# Side-chain substitutions in a minibinder against an Aspergillus BYS1 domain protein

The target was a BYS1 domain protein from Aspergillus.

Target sequence: MRFLQTFLVAASIALYSPALAQELSGQGYIQVTSENGVEFLGCLTNSGQWDLSACAAVTARGGGQLVTQQGNYYTLTEALDITVTPDAGDAKYWSSTGYNSFGEPSNLEADGGVEHNGGGGPYWYAAAEPTEGAPVTLSAEESDGAQRVVLVWKSYY

Starting binder sequence: QSRLYQEIFDAIVLFQFFREGDIGIDPEPLMERIREAIERLEKENDKRSSSFYSRLKAMLEELERRQ

The predicted pose of the binder on its target:
Amino acid sequence: MRFLQTFLVAASIALYSPALAQELSGQGYIQVTSENGVEFLGCLTNSGQWDLSACAAVTARGGGQLVTQQGNYYTLTEALDITVTPDAGDAKYWSSTGYNSFGEPSNLEADGGVEHNGGGGPYWYAAAEPTEGAPVTLSAEESDGAQRVVLVWKSYY
Amino acid sequence: QSRLYQEIFDAIVLFQFFREGDIGIDPEPLMERIREAIERLEKENDKRSSSFYSRLKAMLEELERRQ
């Protein structure tokens, strides 16, 4: 007990977000929405892009790793663009900072958000909206004229 | 309208999970979701939705065939 409590205090400062961050669980997909989390604008694909309709089926695994049915994990490039990796060791850990008006985990962040080195969210940016058949990349880094969106975890379990 | 597309994508994603066998999805509630989505598409009278309508019908037929 004492060893575990001491380790948890030190680990909590380093490993766990404050009580505001929510661990994701279950199976579902990632919606791309307006800032309030309710206007549906599309979803994340199997490659981590924003598309109007090609939604990837996603499982949330321990700690908030999000893996597609193709076996790829959502992560960020060095430029903080959302992408995928087949290596679980390179996956980011995703969490929500709240709920939308439908009660779905909303405003998803990677590795605790933009305030952390290598993290991203809760706002995500695209240079343009996708068009049919033409998905776009989302970045944690805002650029001039970028479309701002948030991500929502829609789960069934 | 936005709710309709969310319901369509919910059904599509659930069907992907069912077909892959990754989780124990009960096909009967899934079929009911698909029927409801089809009914709403018919009421919307939206030509854009014809590809979704065809896809949902094919999914429902596959689920019914397995029953």

All structures and binding outcomes here are in silico predictions, not measurements.

## The middle of the binder's first helix

The first step changed V to Y at position 13, and the binder was predicted to bind far more weakly. V13 had rested against the target's Y29, A57 and Y156, whereas the variant could not be placed reliably. A tyrosine ring was probably too bulky for that space.

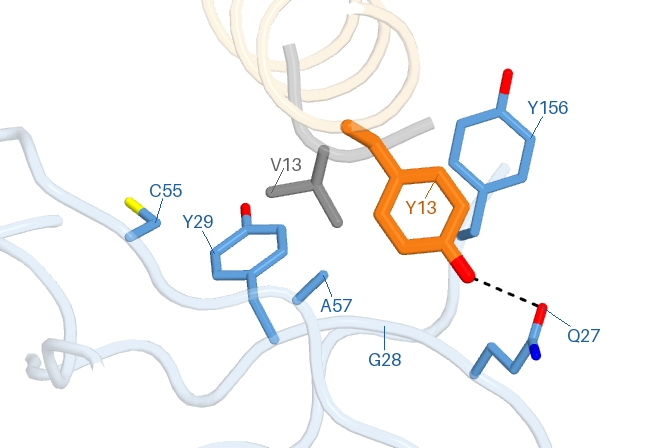
V to Y at position 13 near target Y29, A57 and Y156, with the old side chain gray, the new one orange and target residues blue. Each close-up shows one of several predicted models, with close polar atoms joined by dashes; the text goes by what most predictions agree on, which may be fewer bonds.

Changing V to A at position 13 ranked far worse than the starting design, again leaving the binding mode uncertain. Alanine presumably filled too little of the space beside target Y29. With both larger and smaller residues disfavored, the site appeared to need a close fit.

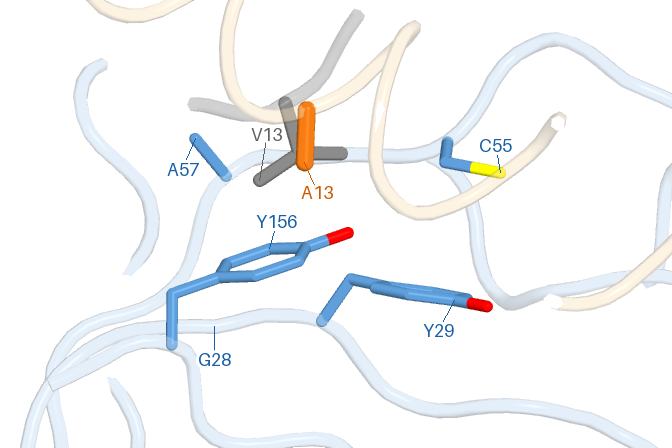
V to A at position 13, beside target Y29, C55 and A57.

Pairing S to T at position 2 with D to R at position 10 was predicted to weaken binding greatly. No dependable complex emerged. S2 had only grazed the target, but D10 had hydrogen-bonded to target Y29 and Y156 and formed a salt bridge with K154, making the charge reversal the likelier cause.

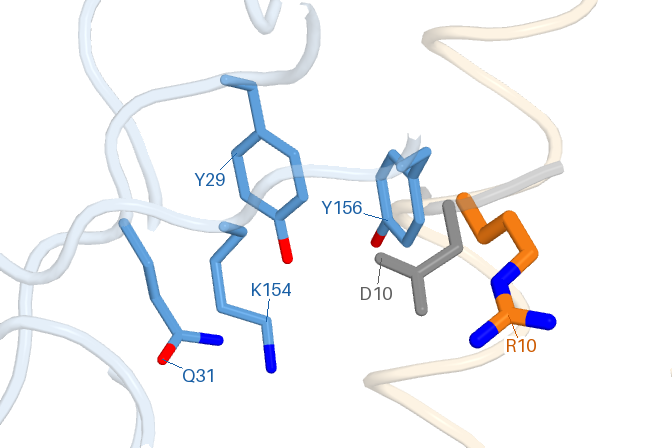
D to R at position 10, near target Y29, K154 and Y156.

With S to A at position 2 and F to K at position 9, the binder was predicted to bind better and became the incumbent, the best design so far. A2 made no lasting contact. F9 had touched target Y29, F40, S53 and C55, while K9 touched only F40.

The binder shifted: its R3 and Q6 reached target F102, Q6 hydrogen-bonded to Q31, and D10 lost its salt bridge. The new placement may have mattered more than either side chain's own contacts.

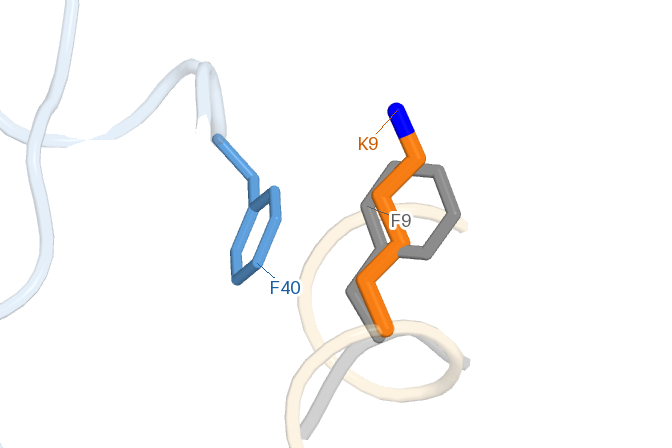
F to K at position 9 beside target F40, with the old binder superposed on the new pose.

The next step, D to S at position 10 with Q to F at position 16, ranked far worse than the incumbent and gave no trustworthy pose. D10 had still hydrogen-bonded to target Y29 and lain against K154, a role probably ill suited to short, neutral serine. Q16 had merely brushed target S53, though the added ring could also have interfered.

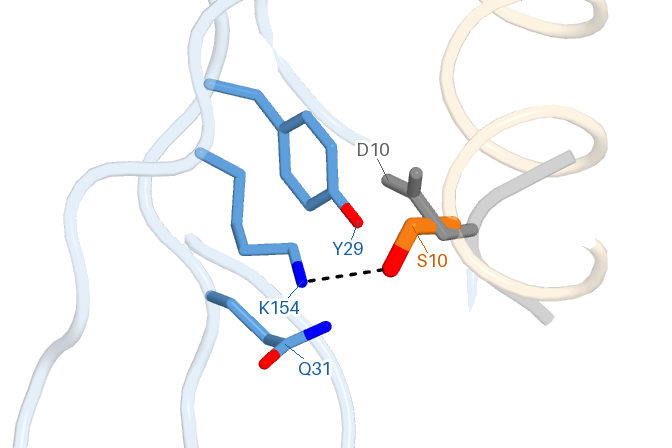
D to S at position 10, near target Y29, Q31 and K154.

## The binder's loop and the ends of its first helix

Two loop substitutions, D to P at position 22 and I to V at position 25, were predicted to diminish binding sharply. The variant's placement was unresolved. Previously, D22 had made a backbone hydrogen bond to target Q69, and I25 had leaned on Y156. Proline restricts the backbone and lacks an amide hydrogen, so it may have disturbed the loop.

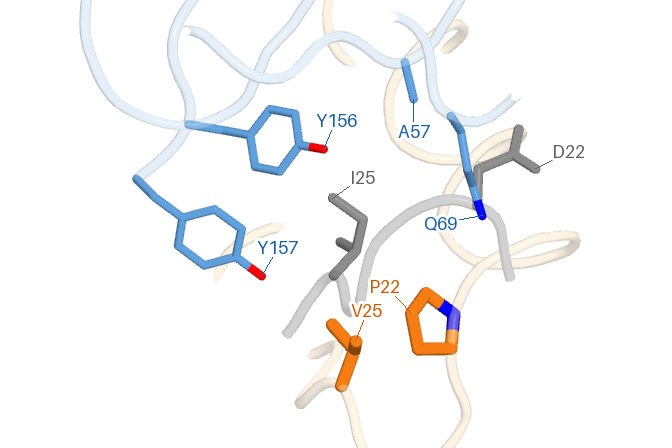
D to P at position 22 and I to V at position 25, superposed on the earlier pose near target Q69 and Y156.

Combining Q to D at position 6 with V to P at position 13 also ranked far worse, without a credible pose. Q6 had hydrogen-bonded to target Q31 and the V38 backbone, and V13 had sat against Y29, F40 and C55. A mid-helix proline was an obvious suspect, but the new charge could have contributed.

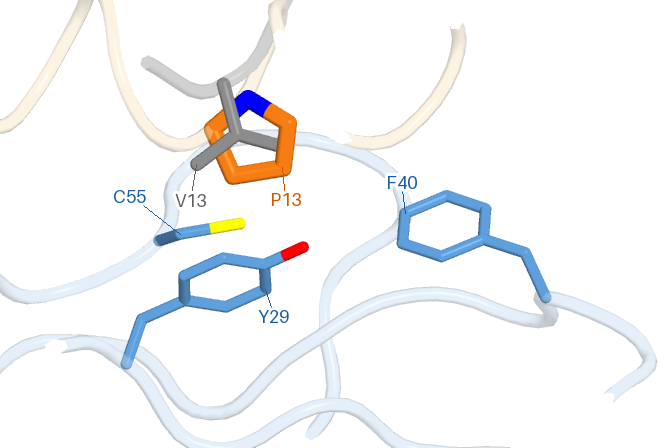
V to P at position 13, beside target Y29, F40 and C55.

After D to F at position 10 and F to N at position 17, the binder was predicted to bind much worse. It found no well-defined position on the target. The pair removed both D10's hydrogen-bonding carboxylate and the F17 ring that had covered target Y29, C55, A56 and A57. Either loss might have been enough.

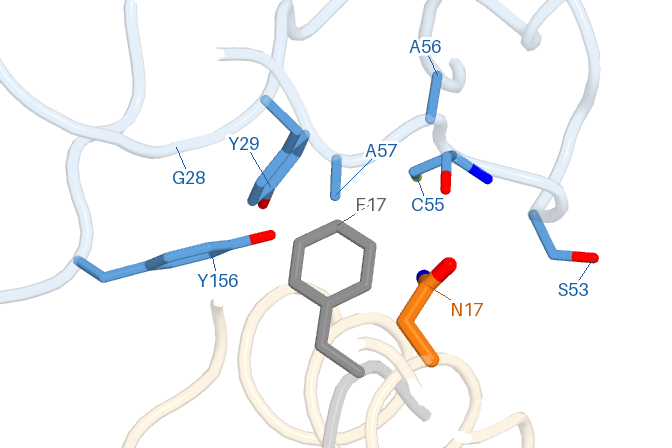
F to N at position 17, near target Y29, C55, A56 and A57.

The substitutions Q to N at position 6 and I to V at position 25 were predicted to strengthen binding, and both were carried forward. N6 gave up Q6's contacts with target Q31 and F102 but hydrogen-bonded to the backbone of both V38 and F40, suggesting that a shorter amide suited this loop. V25 only skimmed target Y157. Its tolerance here pointed to proline as the problem in the earlier loop pair.

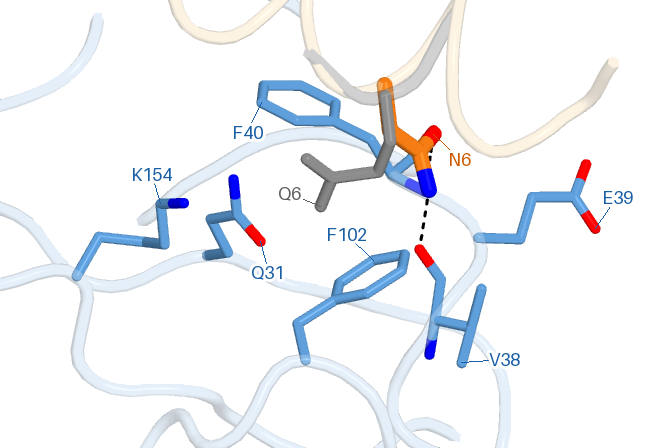
Q to N at position 6, among target Q31, V38, E39 and F40.

## Around the target's F40 and A57

Changing N to M at position 6 and K to F at position 9 ranked far worse than the new incumbent. M6 lay against target V38, E39, F40 and F102 but lacked N6's hydrogen bonds. F9 reached only F40, as K9 had. Nonpolar contact apparently could not replace the polar links, although the two effects were not separated.

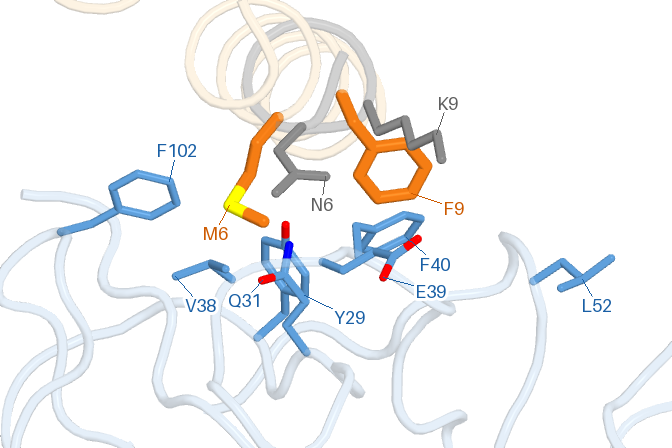
N to M at position 6 and K to F at position 9, near target V38, F40 and F102.

A variant with K to Y at position 9 and F to Q at position 17 was predicted to bind far more weakly. Y9 kept the contact with target F40. Q17 hydrogen-bonded to Y156 and the C55 backbone but lost F17's packing on Y29 and A56, which may have been worth more. Elsewhere, the binder's N6 traded its bond to the F40 backbone for contacts with Q31, K154 and F102.

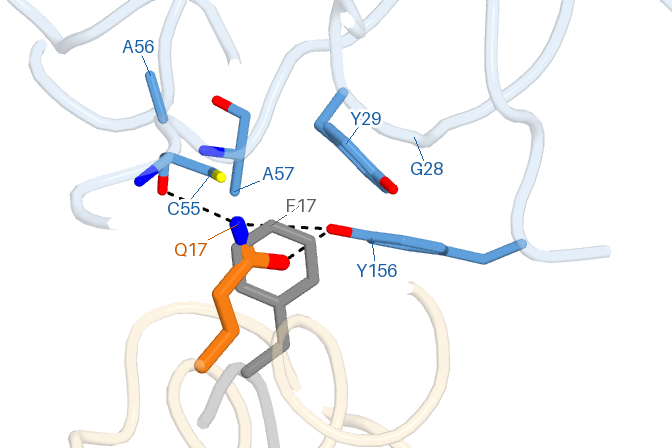
F to Q at position 17, near target Y29, C55, A57 and Y156.

On its own, I to P at position 23 was predicted to boost binding greatly, giving a new incumbent. I23 had touched target Q27, G28 and A57, yet P23 had no persistent contact. N6 rearranged just as in the previous, unfavorable step, so the contacts did not explain the gain. Proline may have held the loop in a more suitable shape.

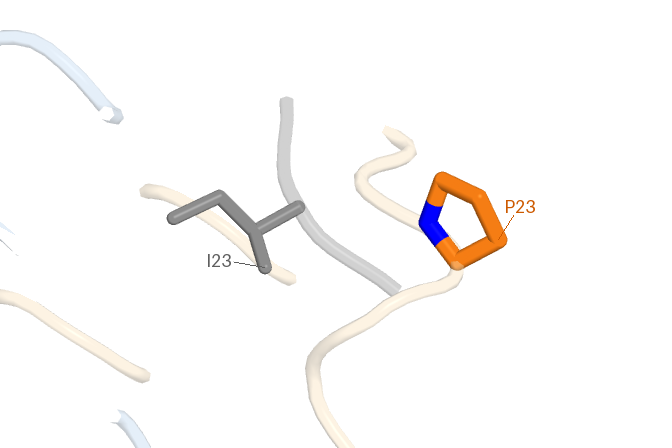
I to P at position 23, with the old binder superposed on the new pose and no target residue close enough to draw.

Together, K to T at position 9 and R to K at position 33 ranked far worse. T9 hydrogen-bonded to target Y29 and added packing on C55, while K33, in the second helix, lost R33's bond to the Y156 backbone. The binder moved, restoring D10's salt bridge but costing N6 its contacts with V38, F102 and K154. Extra contacts at one position had not ensured a better interface.

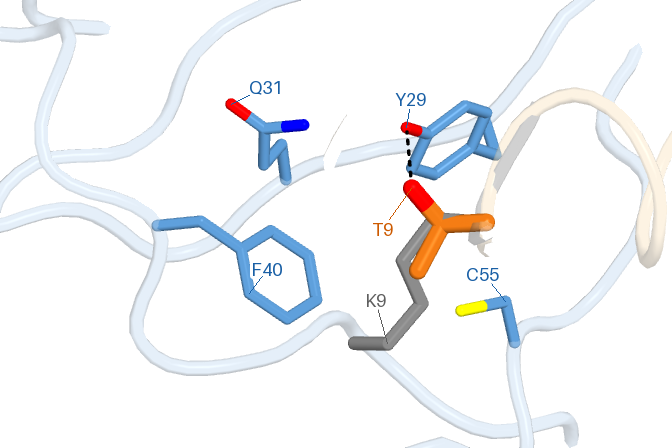
K to T at position 9 near target Y29, F40 and C55, with the old binder superposed on the new pose.

## The target's terminal tyrosines and the F102 loop

With L to Q at position 14 and Q to K at position 16, the binder was predicted to bind more tightly, and this pair joined the incumbent. L14 had simply rested on target Y156. Q14 kept that contact, added Y157 and hydrogen-bonded to the backbone of S155 and Y157. The binder's D10 also gained a bond to Y157. Since position 16 remained at the fringe of target S53, glutamine was the likelier contributor.

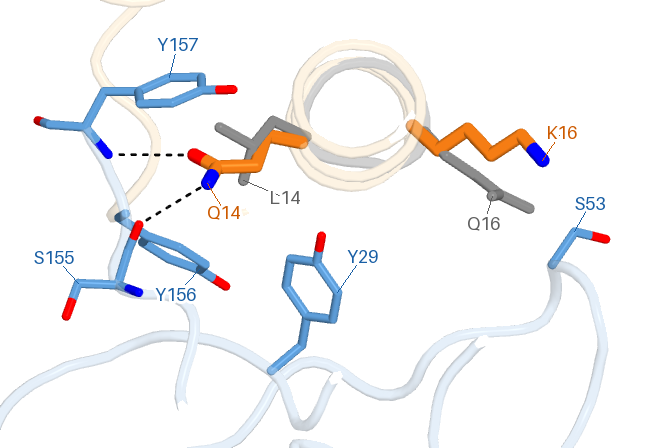
L to Q at position 14 and Q to K at position 16, with target S53, S155, Y156 and Y157.

The pair R to K at position 33 and E to A at position 42 was predicted to weaken binding substantially. K33 lay against target Y157 as R33 had, but the binder's D10 and A11 lost their links to that residue. Position 42 stayed off the interface. Arginine's flat guanidinium group may have positioned Y157 better, though an indirect effect of A42 remained possible.

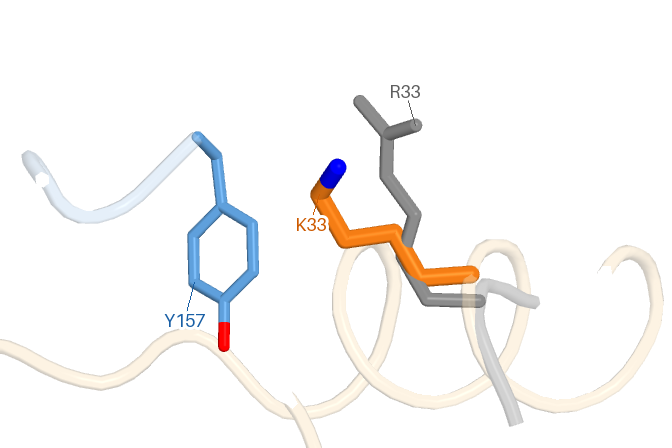
R to K at position 33, beside target Y157.

Substituting R to E at position 3 and A to L at position 11 ranked far worse. R3 had touched target V38 and F102 and hydrogen-bonded to the side chain and backbone of S101, whereas E3 retained only F102. L11 lost A11's backbone bond to Y157, and D10 lost hold of Y157 too. Both substitutions plausibly contributed.

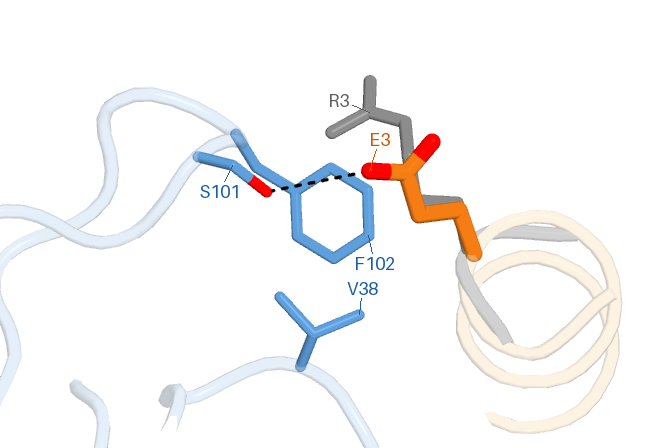
R to E at position 3, near target V38, S101 and F102.

Binding was predicted to be much weaker with N to M at position 6 and F to L at position 17. The complex could not be modelled with confidence. Methionine could not reproduce N6's hydrogen bonds to target Q31, K154 and V38, and leucine probably covered less of the surface from Y29 to Y156 than F17 had.

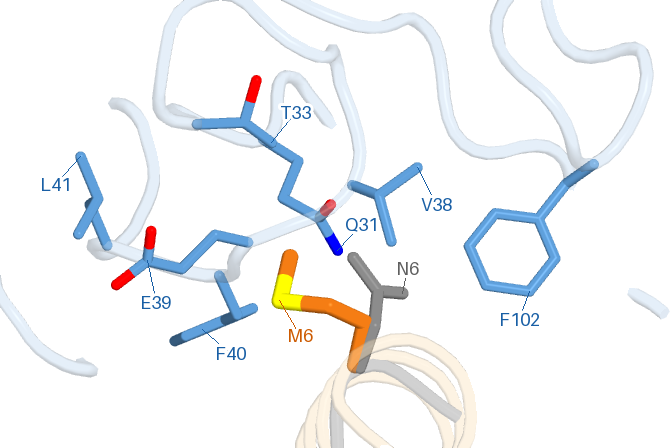
N to M at position 6, superposed on the earlier pose near target Q31, V38 and F102.

Changing F to H at position 17 and R to K at position 33 ranked far worse as well. H17 kept most of F17's neighbors, apart from target A56, and hydrogen-bonded to Y156 and the C55 backbone. However, K33, D10 and A11 all lost contact with target Y157. Either the more polar ring or that loosened terminus could have been responsible.

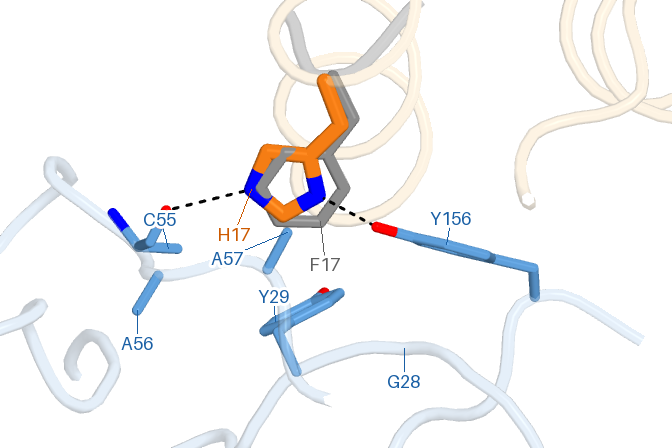
F to H at position 17, among target Y29, C55, A57 and Y156.

## What this target wants from a binder

The best design carried A2, N6, K9, Q14, K16, P23 and V25. It was predicted to bind far better than the starting design, with a confidently modelled interface.

Final binder sequence: QARLYNEIKDAIVQFKFFREGDPGVDPEPLMERIREAIERLEKENDKRSSSFYSRLKAMLEELERRQ

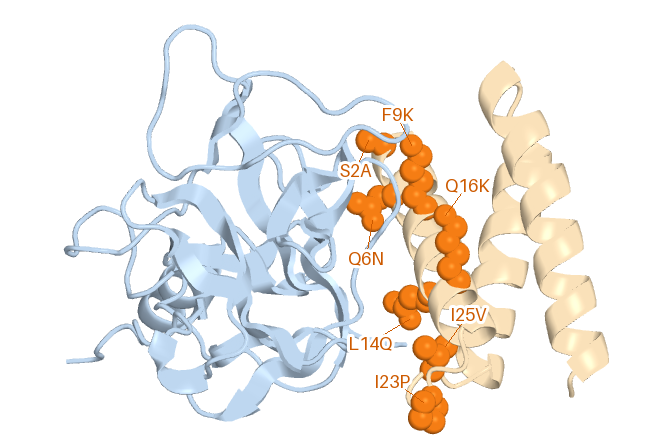
The final complex, with the target pale blue, the binder pale orange and side chains that differ from the start as orange spheres.

The predictions favored a closely fitted nonpolar center: binder V13 against target Y29 and C55, and F17 spanning Y29, C55, A56, A57 and Y156. Around it they favored hydrogen-bonding side chains, with R3 at target S101, N6 at Q31, K154 and the V38 backbone, and D10 at Y29 and Y157. Binder Q14 bonded to the backbone at the target's end, and R33 lay against Y157. Lysine at position 9, beside target F40, and proline at loop position 23 were also favored, perhaps for how they positioned the binder.

The predictions argued against resizing V13, replacing D10 or F17, and making position 6 nonpolar. They also disfavored glutamate at position 3, lysine at 33 and proline at 13 or 22. Only tyrosine and alanine at 13 and proline at 23 were tested alone, so the other preferences remain inferences from paired substitutions.